Student: An arginine on a strand of this target, a PilZ domain-containing protein from Bradyrhizobium, faces a pair of acidic side chains on an antibody Fv. I want to understand the site around it.

The target sequence: MVILPDRRKSARNPSLDDALIRFDDLSLCCVVRDITEDGAALWADQHSELPDRFTLIIPPSKTCLCSVVWRKGGWVGVKFVTE

The starting Fv: VH: QVQLQQSGAELVRPGTSVKVSCKASGYDVDRRDIEWIKQRPGQGLEWIGVIFFALGKANYNEKFRVKATLTADKSSSTAYMQLSSLTSDDSAVYFCARWPPDYWGQGTLVTVSA VL: DIVMTQAAPSVPVTPGESVSISCRSSKSFVHSKGITQLFWFLQRPGQSPQVLIYRVSNRRSGVPDRFSGSGSGTAFTLRISRVEAEDVGVYYCMQGALLPLTFGSGTRLEIK

The predicted pose of the binder on its target:
Amino acid sequence: MVILPDRRKSARNPSLDDALIRFDDLSLCCVVRDITEDGAALWADQHSELPDRFTLIIPPSKTCLCSVVWRKGGWVGVKFVTE
Amino acid sequence: QVQLQQSGAELVRPGTSVKVSCKASGYDVDRRDIEWIKQRPGQGLEWIGVIFFALGKANYNEKFRVKATLTADKSSSTAYMQLSSLTSDDSAVYFCARWPPDYWGQGTLVTVSA
Amino acid sequence: DIVMTQAAPSVPVTPGESVSISCRSSKSFVHSKGITQLFWFLQRPGQSPQVLIYRVSNRRSGVPDRFSGSGSGTAFTLRISRVEAEDVGVYYCMQGALLPLTFGSGTRLEIK
């Protein structure tokens, strides 16, 4: 069961960014919430539409290939692809 | 035009540290990350890590996590790599490259010699 | 970590011949819309690596059309038709989907 963040903010606060999303030739800052070994909820700037699959990079060493399972407002729920 | 200009060759003693610079020009450094790659003489390429100007943080290949420290100065568009506790195994050419690795610096030779 | 394997450490070639260089990954790394971040680089003696092919099969601007890339899943090939003397060097594949970025061990193209 994925616990959804109850977030009604209209805009992301960049000072809270703690990770990056990488797809194509771009990197996009995001906030990671509710991270588990199976997935996470991510909040990213609405100017860029996130694809259904991308790489999540969490400094200093963690990297996950992500598949989007839901989208709600500025939030994106992902599962980590282990295969 | 995109350019990555690296600092010059270094001849250093074991047990010391060295700092290599990579100055980026011709693009917005907040949108493109800088990768660092090691190549020992006559050998292949090893990824060291990436510095994210936008986040001000780095991700490392675990092999290099203790050896290397990656930083960035956004105001000068310059990425830095510091190598600590140098040994002869650290003698190599070190490249910076812009993600995706479409532009590479010229390389910086580091020679660790007693 | 995704391991990239180039089984052939060198390939001798006569100018004008065609060659193929193989690269295999330890697992699939497909991104959205079926995009696979698989790169081919050429490193000539004394130079920095230069990208030839990105996303499996796309040539970088300025790369001759005698270079072509193909593959899917975990198996990839760089084909060089009508090899020229200037093609001498080491060819590396690389996956760019997950950190650490990982390179194949390289395949040296030698004129013989």

Tutor: That arginine is R22, which forms salt bridges with H:D33 and H:E35. H: and L: mark the heavy and light chains, target residues have no prefix, and numbering is sequential along each chain. Every structure and effect here is computed, not measured. Each design is compared with the template, the best design so far.

Student: Rate H:P100D as a modification to binding.

Tutor: Harmful, most likely. H:P100 in CDR-H3 rests against D25, and with aspartate there is no reliable predicted pose. An acid beside D24 and D25 may be repelled, and the loop also loses proline's rigidity.

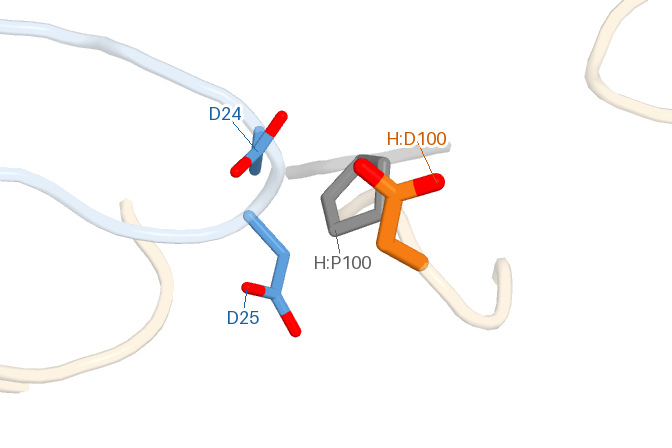
H:P100D near D24 and D25, with the old side chain gray, the new one orange and target residues blue. Each close-up shows one of several predicted models, with close polar atoms joined by dashes; the text counts only contacts that most of the models share.

Student: Does L:A97L compromise recognition of the target?

Tutor: No, predicted recognition improves greatly, and this becomes the template. The CDR-L3 residue keeps its backbone hydrogen bond to T55, while leucine reaches L65, plausibly burying more nonpolar surface. L:I35 also meets R53, although some contacts disappear, including the L:R55 salt bridge to D24.

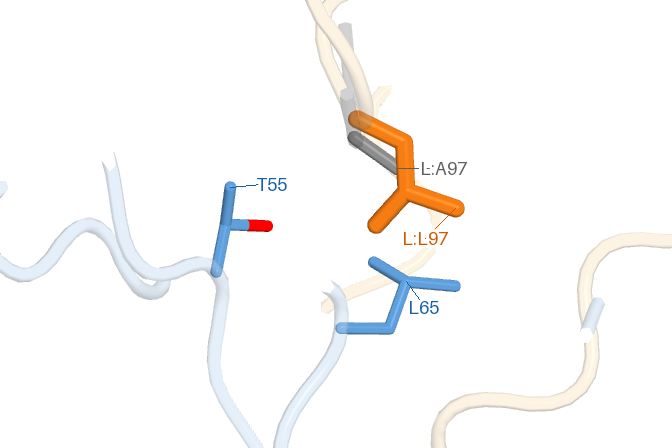
L:A97L beside T55 and L65.

Student: How would you describe the impact of H:D33E on binding?

Tutor: Negligible, most likely, so the template stays. Glutamate in CDR-H1 preserves the salt bridge to R22 and the hydrogen bond to S27, and adds packing against R22. Either acid seems able to do the job.

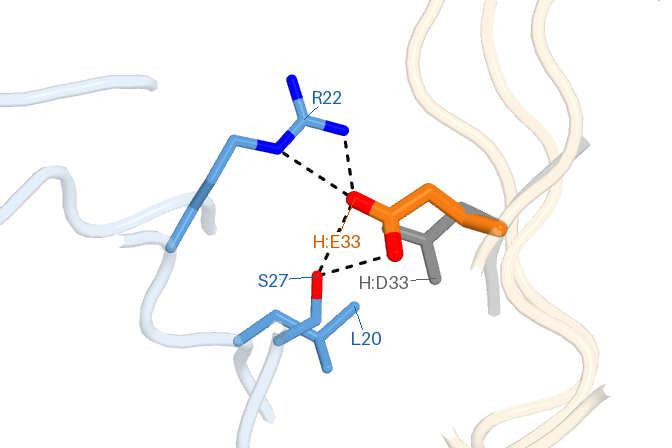
H:D33E with L20, R22 and S27.

Student: Should I prioritize H:D33Y/L:V30N when choosing which binders to make?

Tutor: No, predicted binding falls sharply, and no dependable pose emerges. Tyrosine removes a charge that pairs with R22, whereas L:V30 in CDR-L1 only grazes R53. I suspect the lost acid, but the substitutions are not separated.

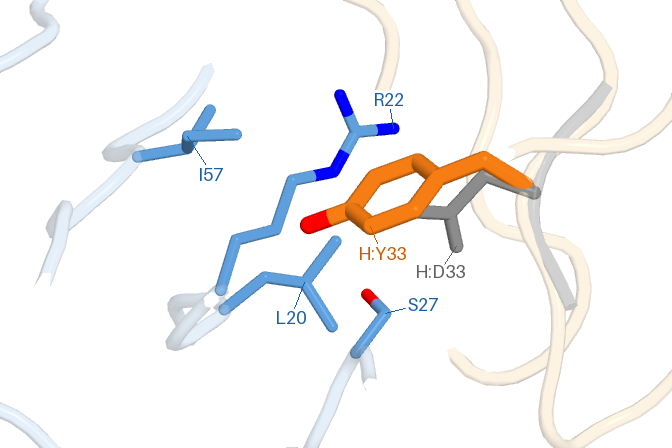
H:D33Y, overlaid on the earlier pose, with L20, R22, S27 and I57.

Student: Rate H:V50T/L:L98N for binding.

Tutor: Very harmful, most likely. H:50 in CDR-H2 hardly reaches R22 with either side chain. L:L98 lies against T63, C64 and L65, and asparagine exchanges that for a hydrogen bond to E83. Lost nonpolar packing is a plausible cause, though threonine may contribute. A new H:K57 salt bridge to D18 does not rescue the design.

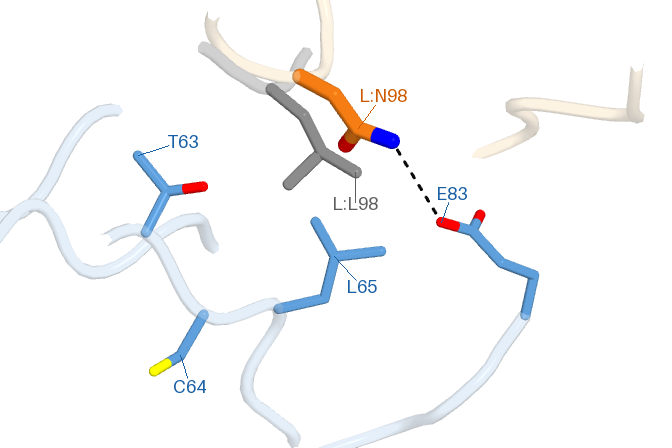
L:L98N with T63, C64, L65 and E83.

Student: Does L:R55L/L:L97F compromise recognition?

Tutor: Yes, severely, in the prediction. L:55 in CDR-L2 still touches D24, and L:97 retains its T55 bond and L65 packing, so the contacts do not explain it. Removing a positive charge near an acidic loop could hurt, as could fitting in a rigid ring.

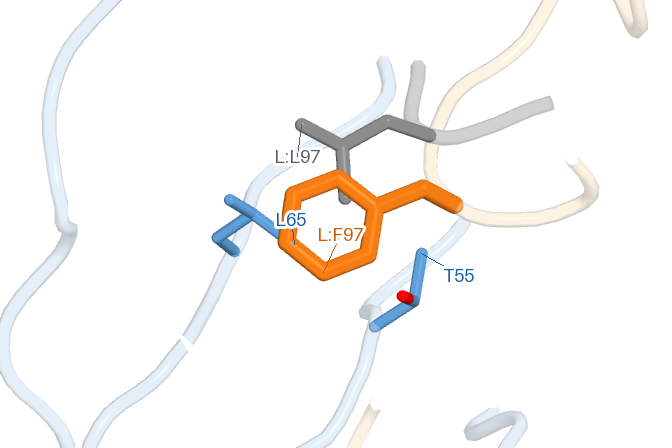
L:L97F beside T55 and L65.

Student: What is the impact of L:L99Y?

Tutor: Negative, most likely. Tyrosine keeps this CDR-L3 position's packing on I57 and T63, and adds hydrogen bonds to R22 and, through its backbone, T63. The L:R55 bridge to D24 returns too. Those gains leave the decline unexplained, though the long ring may crowd the space around R22.

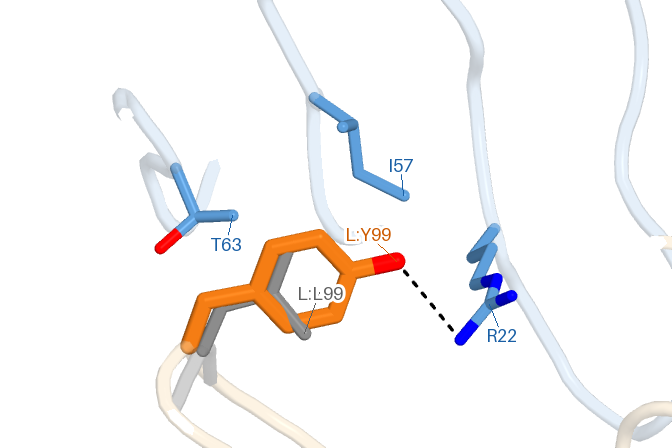
L:L99Y with R22, I57 and T63.

Student: Should I prioritize L:L99H?

Tutor: Yes, predicted binding rises, and this is the new template. Histidine also holds I57 and T63 and gains the backbone bond to T63, but does not bond to R22. Nearby, H:N59 engages S61 and H:Y60 settles against P60, while H:F52 leaves P59. Since tyrosine makes the same backbone bond, the smaller ring's fit may be what matters.

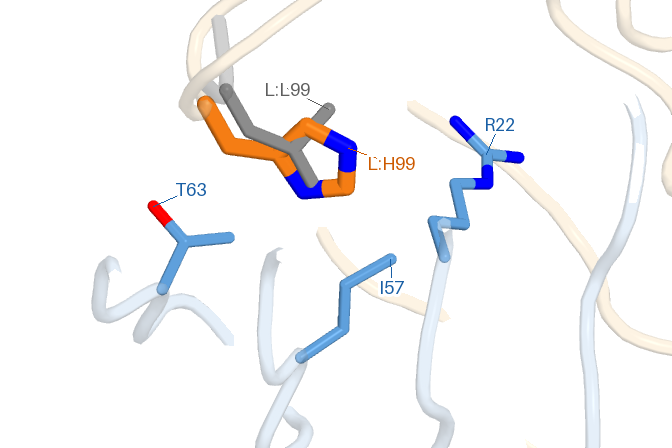
L:L99H with R22, I57 and T63.

Student: Rate L:V30S as a modification.

Tutor: Neutral, most likely, and it is not kept. Valine only brushes R53, and serine has no consistent target contact, so there seems little to lose at this edge.

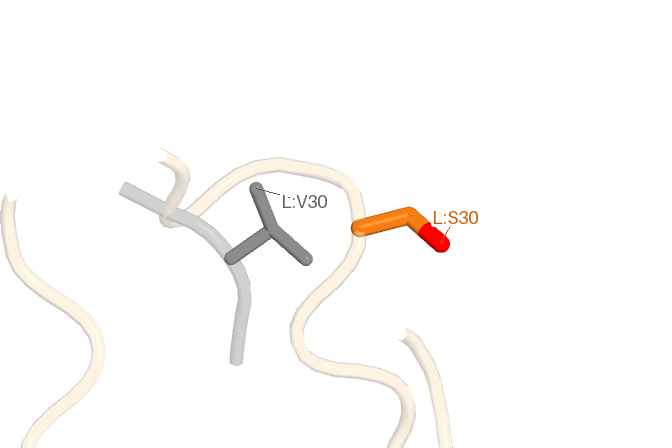
L:V30S, with the old binder overlaid on the new pose and no target residue close enough to draw.

Student: Does L:I35K compromise recognition?

Tutor: No, predicted recognition is essentially unaffected, and the template stands. Isoleucine in CDR-L1 scarcely meets D24, whereas lysine forms a salt bridge with it. Such a bridge may only repay the cost of pulling both charges from water.

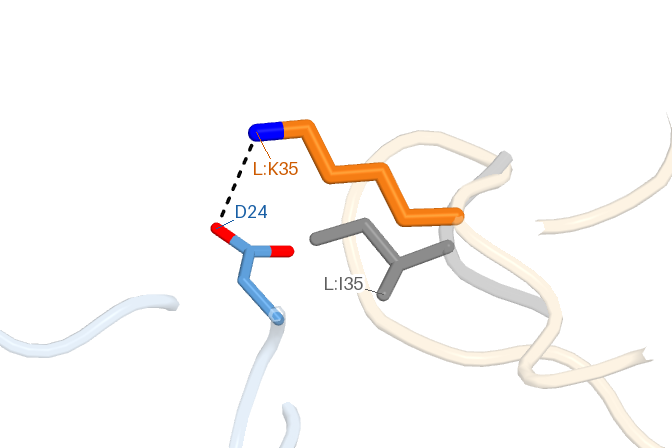
L:I35K beside D24.

Student: How would you describe the impact of H:D33T/L:Q37H?

Tutor: Negative, most likely. Threonine hydrogen-bonds to R22 but gives up the salt bridge and the S27 bond. In CDR-L1, histidine touches D24 without glutamine's hydrogen bond to its backbone. Either loss could be responsible, and new heavy-chain contacts with D24, D25 and S27 do not compensate.

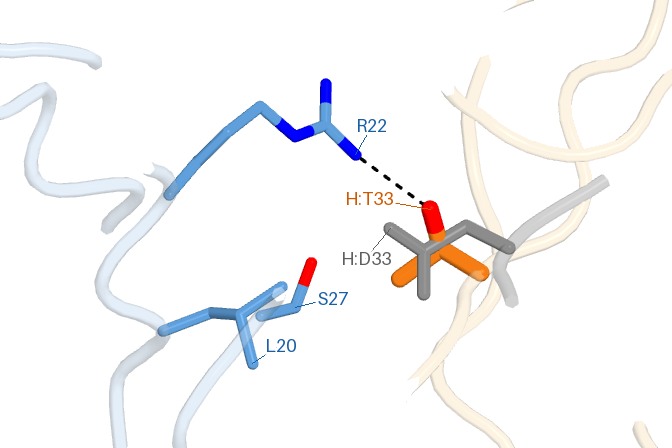
H:D33T with L20, R22 and S27.

Student: Should I prioritize H:K57N?

Tutor: No, binding is expected to fall. Both side chains lie against P59 from CDR-H2, so the contacts offer no clear reason. Lysine's charge may help through attraction to nearby D18.

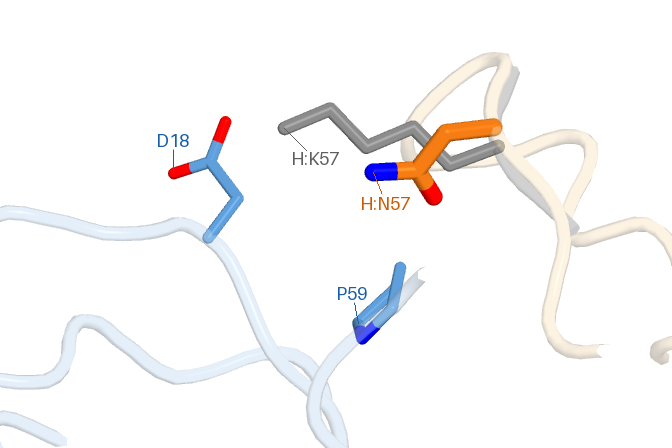
H:K57N with D18 and P59.

Student: Rate L:L97S for binding.

Tutor: Very harmful, most likely. The backbone bond to T55 survives, and in this template leucine has no steady hold on L65 to lose, so direct contacts do not account for the drop. Leucine may fill space or support the loop in a way that small, polar serine cannot.

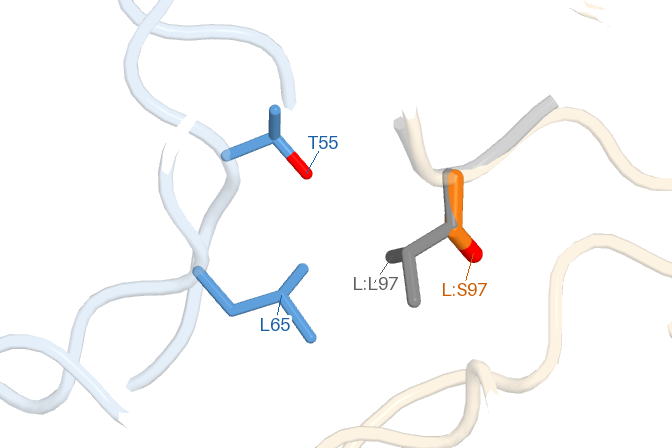
L:L97S beside T55 and L65.

Student: Does H:D33E/H:F52I compromise recognition?

Tutor: No, predicted recognition improves, and both substitutions enter the template. Glutamate keeps the R22 and S27 interactions and now touches L20. Isoleucine in CDR-H2 stays on L20 but lets go of I57. Elsewhere, H:L55 leaves L20 and L:R55 pairs with D25. The smaller isoleucine may make room for the longer acid. Glutamate alone looked neutral in an earlier template, but isoleucine is never tried alone, so the credit belongs to the pair.

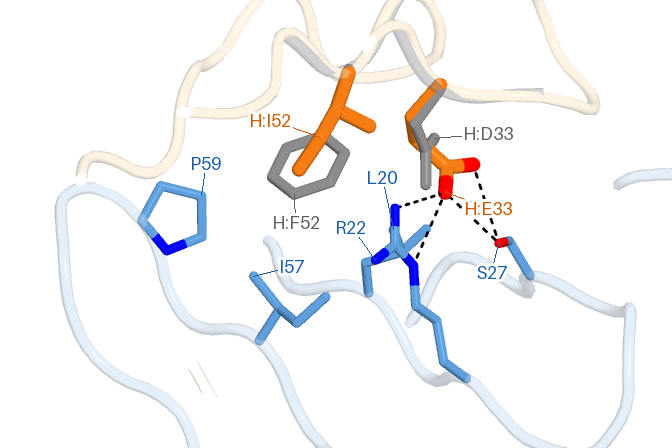
H:D33E/H:F52I, with the old binder overlaid on the new pose, near L20, R22, S27, I57 and P59.

Student: What is the impact of H:E33W/L:I35N?

Tutor: Strongly negative, most likely. Tryptophan covers L20, S27 and C29 but forfeits the R22 salt bridge and S27 hydrogen bond. L:I35, which here lies against F23, R53 and F54, becomes an asparagine that keeps F54 and bonds to T55. Lost charge pairing and lost packing could both contribute.

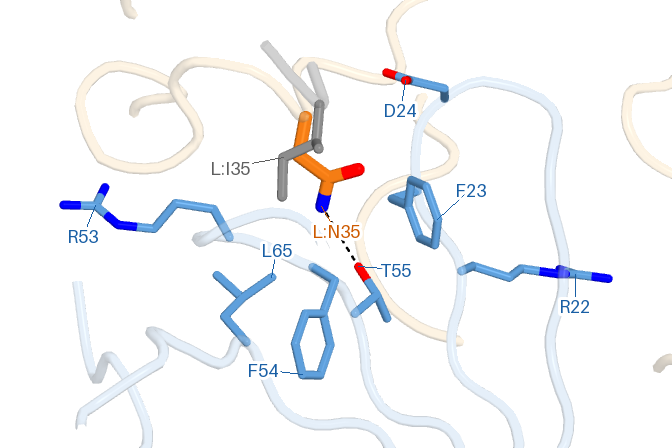
L:I35N with F23, R53, F54, T55 and neighboring target residues.

Student: Should I prioritize H:R31W/H:W99A?

Tutor: No, predicted binding falls steeply, and the pose shifts. H:31 in CDR-H1 goes from grazing S27 to grazing R7 and K9. In CDR-H3, alanine loses tryptophan's packing on R22. The H:E35 bridge to R22, the H:E33 bond to S27 and the H:P100 contact with D25 also vanish. The H:W99 ring may brace this region, although the pair leaves that unproven.

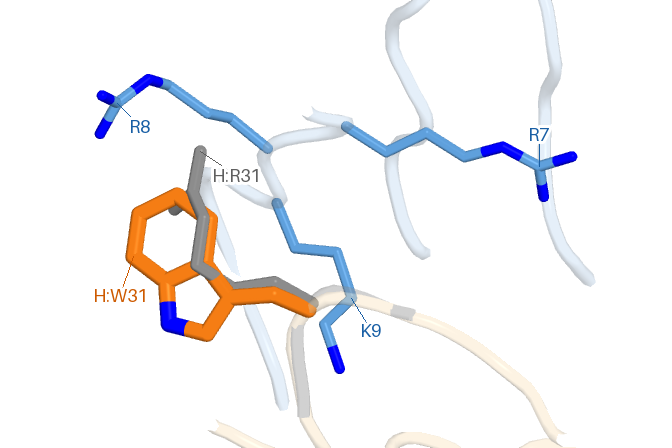
H:R31W, with the old binder overlaid on the new pose, near R7, R8 and K9.

Student: Rate H:R31F as a modification.

Tutor: Neutral, most likely, so the template is unchanged. Arginine and phenylalanine both only skim S27. Tolerance of a ring here points suspicion at H:W99A in the previous design, though tryptophan is bulkier than phenylalanine.

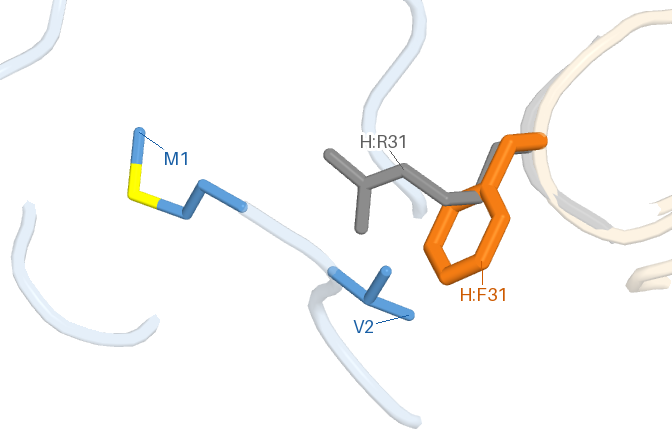
H:R31F with M1 and V2.

Student: Does H:E33D/L:L97A compromise recognition?

Tutor: Yes, the prediction is that it does. Both positions revert to their starting residues. Aspartate keeps the R22 bridge but loses L20 and S27, while alanine keeps the T55 backbone bond. L:H31 rearranges, and L:I35 leaves R53. The decline agrees with leucine's earlier advantage, but the shorter acid may share the blame.

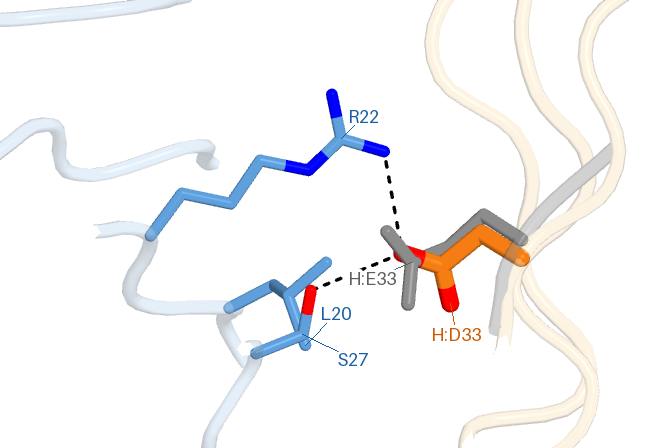
H:E33D with L20, R22 and S27.

Student: Which design comes out best overall?

Tutor: The one carrying H:D33E/H:F52I/L:A97L/L:L99H. It has a confidently modelled interface and is predicted to bind far better than the starting Fv.

Its sequence: VH: QVQLQQSGAELVRPGTSVKVSCKASGYDVDRREIEWIKQRPGQGLEWIGVIIFALGKANYNEKFRVKATLTADKSSSTAYMQLSSLTSDDSAVYFCARWPPDYWGQGTLVTVSA VL: DIVMTQAAPSVPVTPGESVSISCRSSKSFVHSKGITQLFWFLQRPGQSPQVLIYRVSNRRSGVPDRFSGSGSGTAFTLRISRVEAEDVGVYYCMQGLLHPLTFGSGTRLEIK

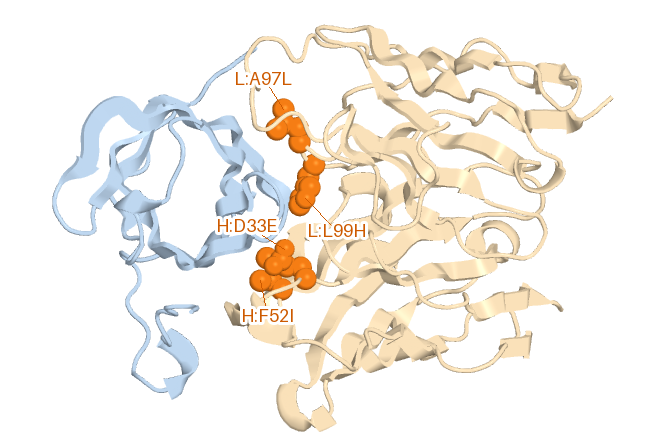
The whole final complex, with the target pale blue, the binder pale orange and side chains that differ from the start as orange spheres.

Student: What does this target want from a binder?

Tutor: The predictions favor meeting R22 with acids at H:33 and H:35 and the ring of H:W99, with glutamate at H:33 and isoleucine at H:52 together against L20. In CDR-L3, they favor leucine at L:97, whose backbone bonds to T55, leucine at L:98 against T63 and C64, and histidine at L:99 against I57 and T63. At the D24 and D25 loop, the best model keeps H:P100, the hydrogen-bonding L:Q37 and the positive L:R55, and near P59 lysine is preferred to asparagine at H:57. L:30 and H:31 look more tolerant.

They disfavor aspartate at H:100, small residues at L:97 and tyrosine at L:99. Designs that remove the H:33 acid, the H:W99 ring or the L:L98 packing also fare poorly, though each carries a second substitution. An extra hydrogen bond or salt bridge does not by itself ensure better predicted binding.